The binder, an antibody Fv, covers a patch of cysteine-rich intestinal protein 1 made of an exposed loop, the adjoining strands, a short helix and a second loop. A structure prediction model supplies every structure and binding outcome here; none is measured.

Target: MPKCPNCQKEVYFAEKVTSLGKDWHRPCLKCAKCSKTLSSGAHAEHGGKPYCHNPCYSALFGPGGFGRGGSESHKY

Starting design: VH: EVQLQQSGTVLARPGTSVKMSCKASGYTFTDYFIHWVKQRPGQGLEWIGSIDPDNGDTNYKQKFKGKAKLTAVTSASTAYMEVNSLTNEDSAVYYCTRLSPAFGEAYWGQGTLVTVSA VL: DIQMTQTTSSLSASLGDRVTIGCRASQDLYHVLNWYQQKPDGAVRLLIYYASNLASGVPSRFSGSGSGTHFSLTISNLEQEDIGTYFCHQAFTSPVTFGSGTKLEIK

This is the structural model for those sequences.
């Protein structure tokens, strides 16, 4: 059974949303930086992780962004 | 605490429609699906469908496609279900529920009684 | 659709008893089976999730077991507040389905 990338628990029909080719629990598909809940296909991606387009993706990885570009070590 | 408050009892005539509400509080409304469940008198529970309040995406049990319509208004933290072309078979209590069994949680509204009389 | 069968539609027991309610699924659910209690006033709460895990705020006298297609809910030391109807539930695949229910009465 596929496991949710956020919590590592199995995901079943009643709680499932699919994004980035993986299955997530609805509340687990959220921005890796700010924890904002995201809609499938309506968010950014970097290094296999989901982000809201604004402000998080733009701030971290846009032209004026900073950090290591999708590295887990930048999430505090 | 998480609460789902449903709208009141409806007495309706056959062939009409009813729209009932489910107001959520105590959590971020867009974080969880809302499911709807029908229970006819003296009978078990029957799943109608679900809605993702974040984007309005729905899933329906086949028999309820075109019969029930699920919507949500995020600014009001409220999910709605409309049941059309009412018949006696639609007389039931309808529950909204936030089903989160992966996290050991489920929250149910108090139910909306719909009575369709000819 | 996955059919959920509870062959016992009602049972009657005494305070302090241990009762067991069964549920059979028409397909392998692995461990993905939940139990709900519906009180006489219609209020519904989750008791057991994923076959054997106790839901938040539920007394430890409730327990669940089983896997695959055969599951059971056990209530030990039966109390007056345990009156109600017990439903098994699968949300493993679409459509979500419930068992027909087992009504528990206390004498």
């Amino acid at each position: 059974m596929p496991k949710c990338p956020n919590c590592q628990k199995e995901v079943y029909f009643a709680e499932k949303v699919t994004s980035l080719g993986k299955d997530w629990h609805r509340p687990c598909l959220k921005c890796a930086k700010c924890s904002k809940t995201l809609s499938s296909g309506a968010h950014a991606e970097h290094g296999g992780k989901p982000y809201c387009h604004n402000p998080c993706y733009s701030a971290l990885f846009g032209p004026g962004g900073f950090g290591r570009g999708g590295s887990e070590s930048h999430k505090y | 605490e998480v609460q789902l408050q449903q709208s009141g009892t409806v007495l309706a005539r056959p062939g009409t429609s009813v729209k009932m509400s489910c107001k959520a509080s105590g959590y971020t409304f867009t974080d969880y699906f809302i499911h709807w469940v029908k229970q006819r008198p003296g009978q078990g529970l029957e799943w109608i469908g679900s809605i993702d309040p974040d984007n309005g995406d729905t899933n329906y049990k086949q028999k309820f496609k075109g019969k029930a319509k699920l919507t949500a208004v995020t600014s009001a933290s409220t999910a709605y279900m409309e049941v059309n072309s009412l018949t006696n078979e639609d007389s039931a209590v309808y529950y909204c529920t936030r089903l989160s069994p992966a996290f050991g949680e489920a929250y149910w509204g108090q139910g909306t009684l719909v009575t369709v009389s000819a | 659709d996955i059919q959920m069968t509870q062959t016992t539609s009602s049972l009657s027991a005494s305070l302090g008893d241990r009762v067991t309610i069964g549920c059979r699924a028409s397909q392998d659910l692995y461990h993905v089976l939940n139990w709900y209690q519906q009180k006489p006033d219609g209020a519904v709460r989750l008791l057991i999730y994923y076959a054997s895990n106790l839901a938040s705020g539920v007394p430890s006298r409730f327990s669940g077991s089983g896997s695959g297609t055969h599951f059971s809910l056990t209530i030990s030391n039966l109390e007056q507040e345990d009156i109600g109807t017990y439903f098994c539930h699968q949300a493993f695949t679409s459509p979500v389905t419930f068992g027909s229910g087992t009504k528990l009465e206390i004498k």

Numbering is sequential along each chain. Binder residues are called heavy or light, and the working design is the best one so far.

## Round 1: heavy 102, light 92

Heavy A102R/light F92W alters two CDR3 loops. Heavy A102 touches target H25 and hydrogen-bonds through its backbone to K9 and E15; light F92 contacts target M1, Y12 and the F13 backbone.

With this pair, the predicted hold on the target loosens. The tryptophan keeps the old contacts, while the arginine reaches target Y12 and H25 but loses both backbone bonds. That loss may matter, though neither replacement is isolated.

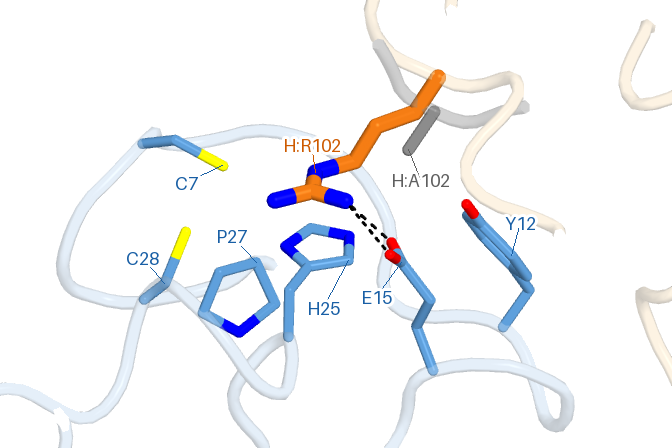
Heavy A102R near target Y12, E15 and H25, with the old side chain gray, the new one orange and target residues blue. These views use one predicted model apiece and draw its polar contacts as dashes; a bond that most other predictions lack is treated as absent in the text.

## Round 2: heavy 54

Heavy D54Y replaces a CDR-H2 aspartate that hydrogen-bonds to target S39.

Predicted affinity goes down. The tyrosine keeps that bond and lies against target T37, L38 and S39, but CDR-H3 loses contacts with K9, H25 and P27. The ring may gain local packing at the expense of the fit elsewhere.

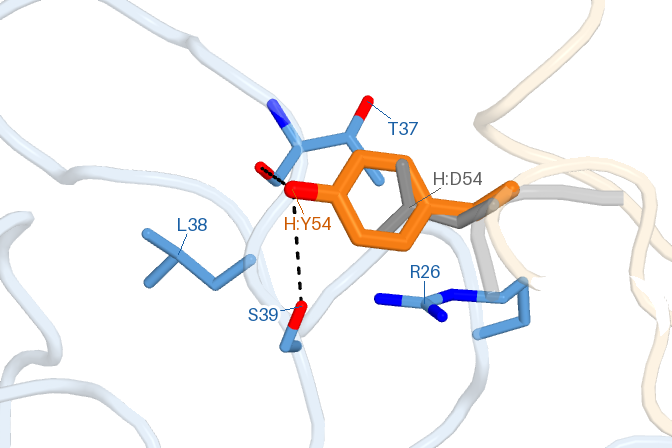
Heavy D54Y beside target R26, T37, L38 and S39.

## Round 3: heavy 35

Heavy H35F changes a CDR-H1 histidine that rests on target A14 and hydrogen-bonds to its backbone.

The model suggests poorer binding. Phenylalanine still touches A14 but cannot make the bond, probably leaving a backbone polar group without a partner.

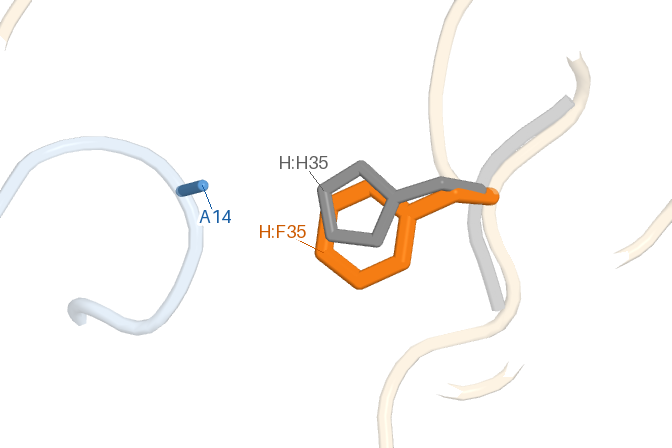
Heavy H35F next to target A14.

## Round 4: heavy 59

Heavy N59L swaps a CDR-H2 asparagine lying against target F13.

The modelled hold weakens. Leucine also meets F13, but backbone bonds from heavy A102 to target K9 and from light F92 to target F13 disappear. The local contacts do not explain why.

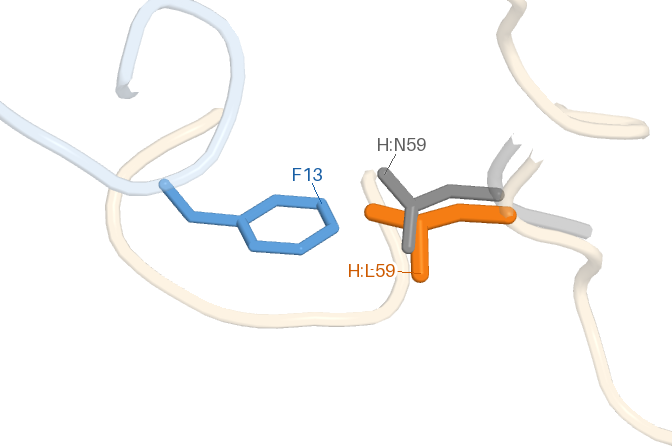
Heavy N59L next to target F13.

## Round 5: heavy 33

Heavy F33Y adds a hydroxyl to the CDR-H1 ring that sits against target A14, E15, K16 and R26.

Expected affinity falls, and the model cannot place the binder reliably. The site may have no room or partner for the added polar group.

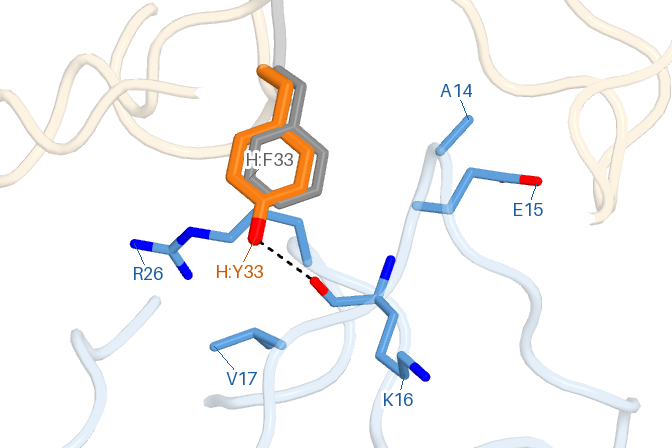
Heavy F33Y with target A14, E15, K16, V17 and R26.

## Round 6: heavy 33, light 94

Heavy F33H/light S94A changes the same ring along with a CDR-L3 serine touching target F13.

Modelling suggests poorer binding, again with an uncertain pose. A smaller, more polar ring may fill the site less well, but the serine's loss could also contribute.

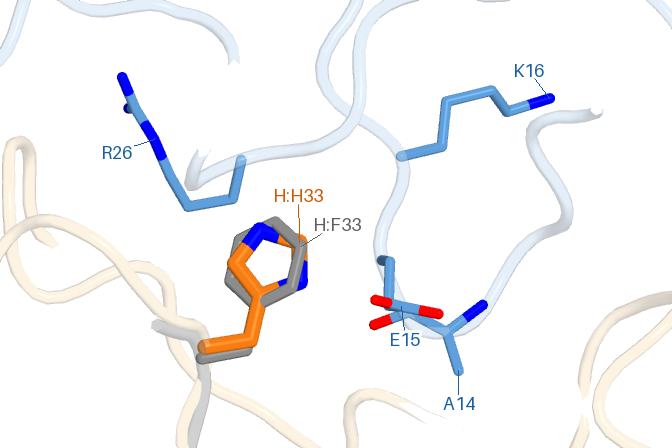
Heavy F33H with target A14, E15, K16 and R26.

## Round 7: heavy 33 and 35

Heavy F33A/H35S shrinks two side chains that meet at target A14.

The predicted hold loosens greatly, and no dependable pose emerges. Removing both rings probably strips away packing and the histidine's hydrogen bond together.

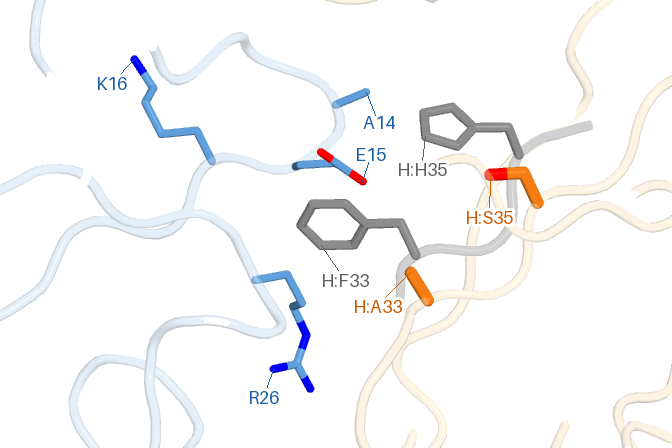
Heavy F33A/H35S with target A14, E15, K16 and R26.

## Round 8: heavy 99

Heavy L99F enlarges a CDR-H3 leucine that only grazes target E15.

Predicted affinity goes up, and the replacement enters the working design. The ring reaches target A14, plausibly filling space beside this small residue, although heavy F103 loses contact with target P27.

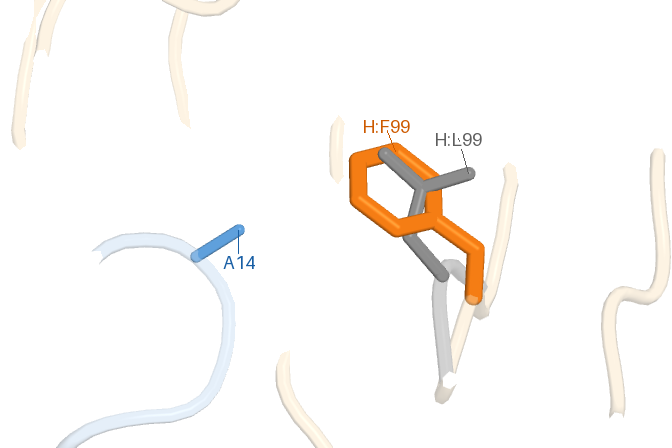
Heavy L99F next to target A14.

## Round 9: heavy 102 and 103

Heavy A102G/F103I alters the tip of CDR-H3. The alanine bonds to target K9 and E15 and touches H25, while the phenylalanine now rests on C7 and H25.

The model suggests much poorer binding and finds no convincing pose. Added flexibility, lost aromatic packing or both could be responsible.

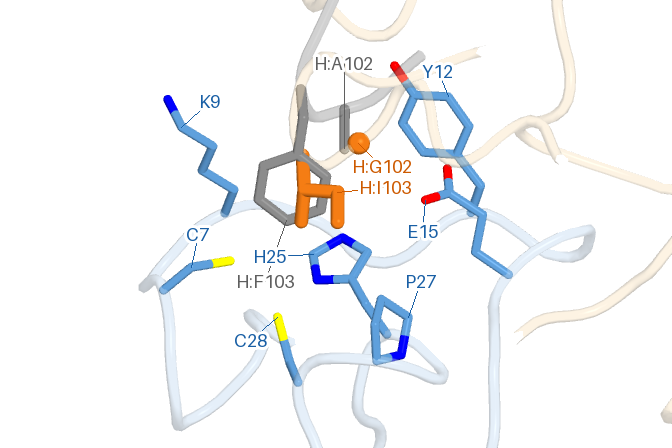
Heavy A102G/F103I near target C7, K9, E15 and H25.

## Round 10: heavy 102

Heavy A102P replaces the alanine alone, with its backbone bonds to target K9 and E15.

The computed hold becomes far weaker. Proline touches only target H25, and the binder shifts, losing contacts from heavy T30 and D54 to target T37. Proline has no backbone NH and restricts loop shape, either of which could cost the bonds.

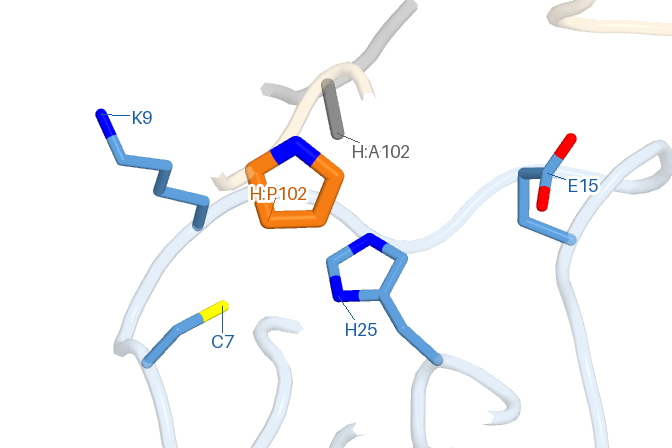
Heavy A102P near target C7, K9, E15 and H25.

## Round 11: heavy 102

Heavy A102V adds two methyl groups to that alanine, between target K9, E15 and H25.

Expected affinity rises, and the valine is carried forward. It packs against all three and keeps the backbone bond to E15, which also gains a hydrogen bond from heavy S100 while losing one from light Y50. Modest nonpolar bulk with an intact backbone NH seems to suit this spot.

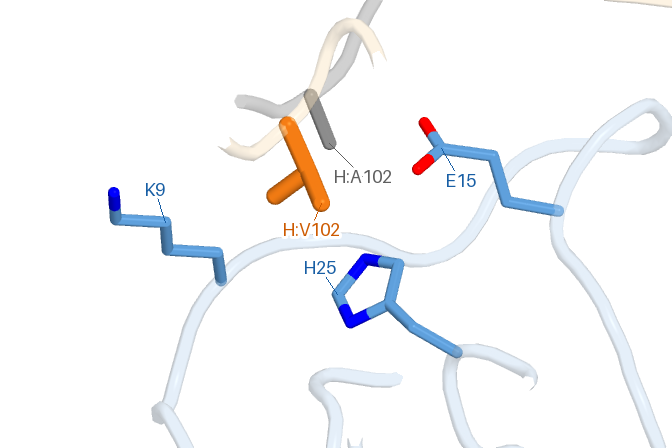
Heavy A102V among target K9, E15 and H25.

## Round 12: heavy 101

Heavy P101L replaces a CDR-H3 proline resting on target E15.

Modelling suggests about the same binding, so the proline stays. Target E15 gains bonds from the leucine backbone and light Y50 but loses the one from heavy S100, and some nearby packing goes. These changes may cancel.

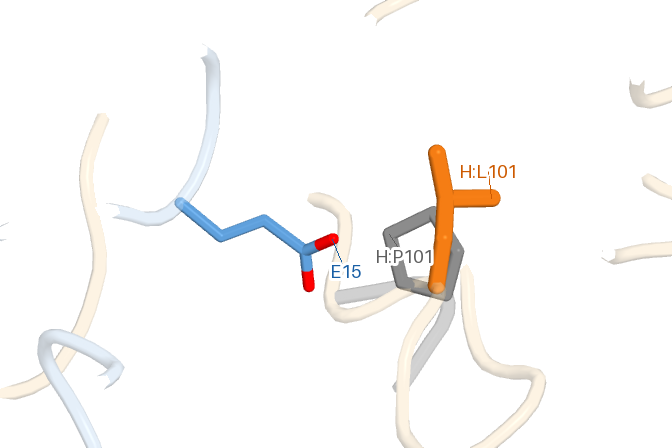
Heavy P101L next to target E15.

## Round 13: heavy 100

Heavy S100G removes the serine side chain that hydrogen-bonds to target E15.

The predicted hold loosens sharply. Glycine only skims target Y12 and E15, and contacts around T37 rearrange. Unlike in round 12, E15 gains no substitute bond, and the loop may also be floppier.

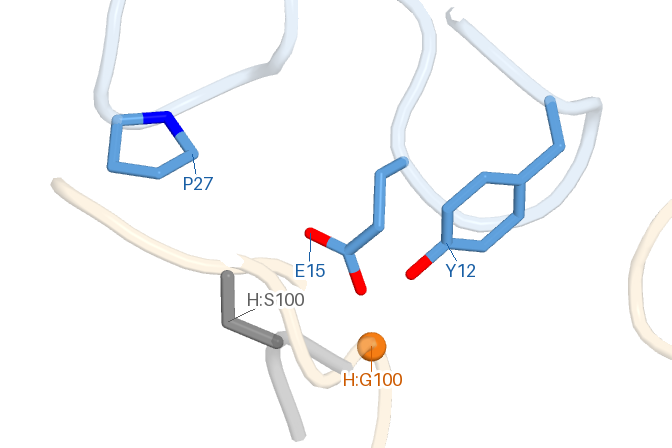
Heavy S100G with target Y12, E15 and P27.

## Round 14: heavy 102, light 96

Heavy V102P/light V96A changes two valines. The heavy one contacts target K9, E15 and H25, and the light one touches target F13.

Computed affinity drops steeply, with no reliable pose. Round 10 makes proline the likelier cause, though this pair cannot separate the effects.

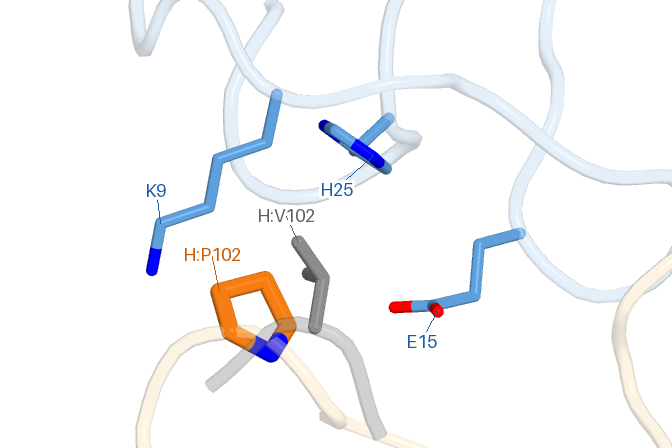
Heavy V102P, laid onto the earlier design's pose, with target K9, E15 and H25.

## Round 15: heavy 33

Heavy F33K puts a flexible, charged chain in place of the ring contacting target A14, E15, K16, V17 and R26.

The model suggests far poorer binding and cannot settle on a pose. Lysine probably loses the flat packing surface and brings positive charge close to target K16 and R26.

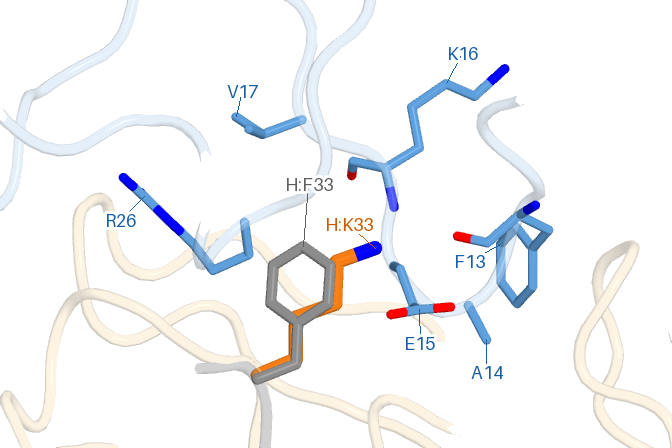
Heavy F33K, laid onto the earlier design's pose, with target F13 to V17 and R26.

## Round 16: light 92 and 96

Light F92K/V96A changes two CDR-L3 residues. The phenylalanine contacts target M1, Y12 and the F13 backbone, and the valine rests on F13.

The predicted hold tightens, and both replacements join the working design. Lysine keeps only the Y12 contact, alanine hardly reaches F13, and backbone bonds to target F13 and A14 vanish. The contacts do not explain the gain, and neither replacement can be credited alone.

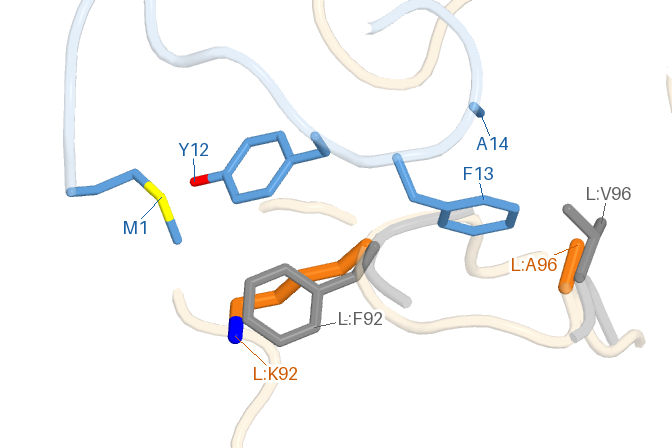
Light F92K/V96A with target M1, Y12, F13 and A14.

## Round 17: heavy 99, light 96

Heavy F99L/light A96G shrinks two residues that now only brush target A14 and F13, respectively.

Predicted affinity falls a long way. Both new residues make marginal contact, while heavy T30 loses target T37 and heavy D31 loses its salt bridge to target K30. The loss agrees with round 8's preference for phenylalanine, but the glycine may contribute too.

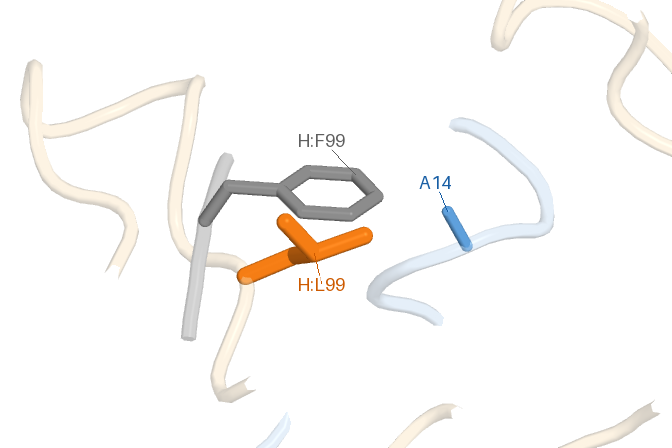
Heavy F99L next to target A14.

## The final design

The best design is that of round 16, carrying heavy L99F/A102V and light F92K/V96A. Its modelled interface is confident, and its predicted binding is far better than at the start.

Final sequence: VH: EVQLQQSGTVLARPGTSVKMSCKASGYTFTDYFIHWVKQRPGQGLEWIGSIDPDNGDTNYKQKFKGKAKLTAVTSASTAYMEVNSLTNEDSAVYYCTRFSPVFGEAYWGQGTLVTVSA VL: DIQMTQTTSSLSASLGDRVTIGCRASQDLYHVLNWYQQKPDGAVRLLIYYASNLASGVPSRFSGSGSGTHFSLTISNLEQEDIGTYFCHQAKTSPATFGSGTKLEIK

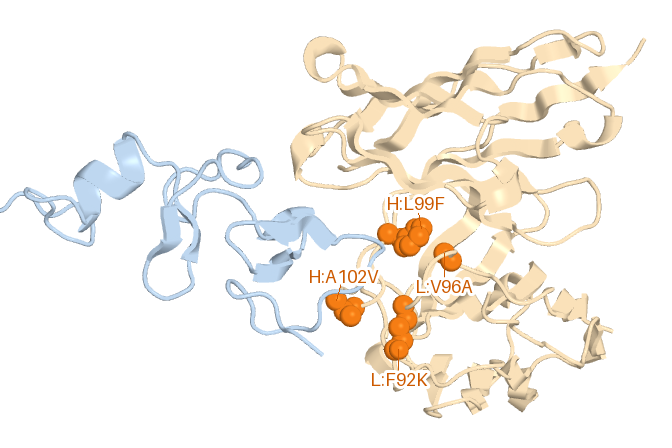
The final complex, with the target pale blue, the binder pale orange and side chains that differ from the start as orange spheres.

## What the target wants

Around target A14, the predictions favor phenylalanine at heavy 33, a hydrogen-bonding histidine at heavy 35 and an aromatic ring at heavy 99. In CDR-H3 they favor serine at heavy 100 to bond with target E15, and valine at heavy 102. In the final model that valine rests on target Y12, while heavy F103 covers C7, K9, E15 and H25.

Heavy D31, D52 and D54 supply negative charge for target K30 and R26. Light V32 and K92 meet target Y12, and heavy W47 and light S94 meet F13. Light K92 and A96 are supported only as a pair.

The predictions argue against polar or charged replacements at heavy 33, tyrosine at heavy 54, leucine at heavy 59, glycine at heavy 100 and proline at heavy 102.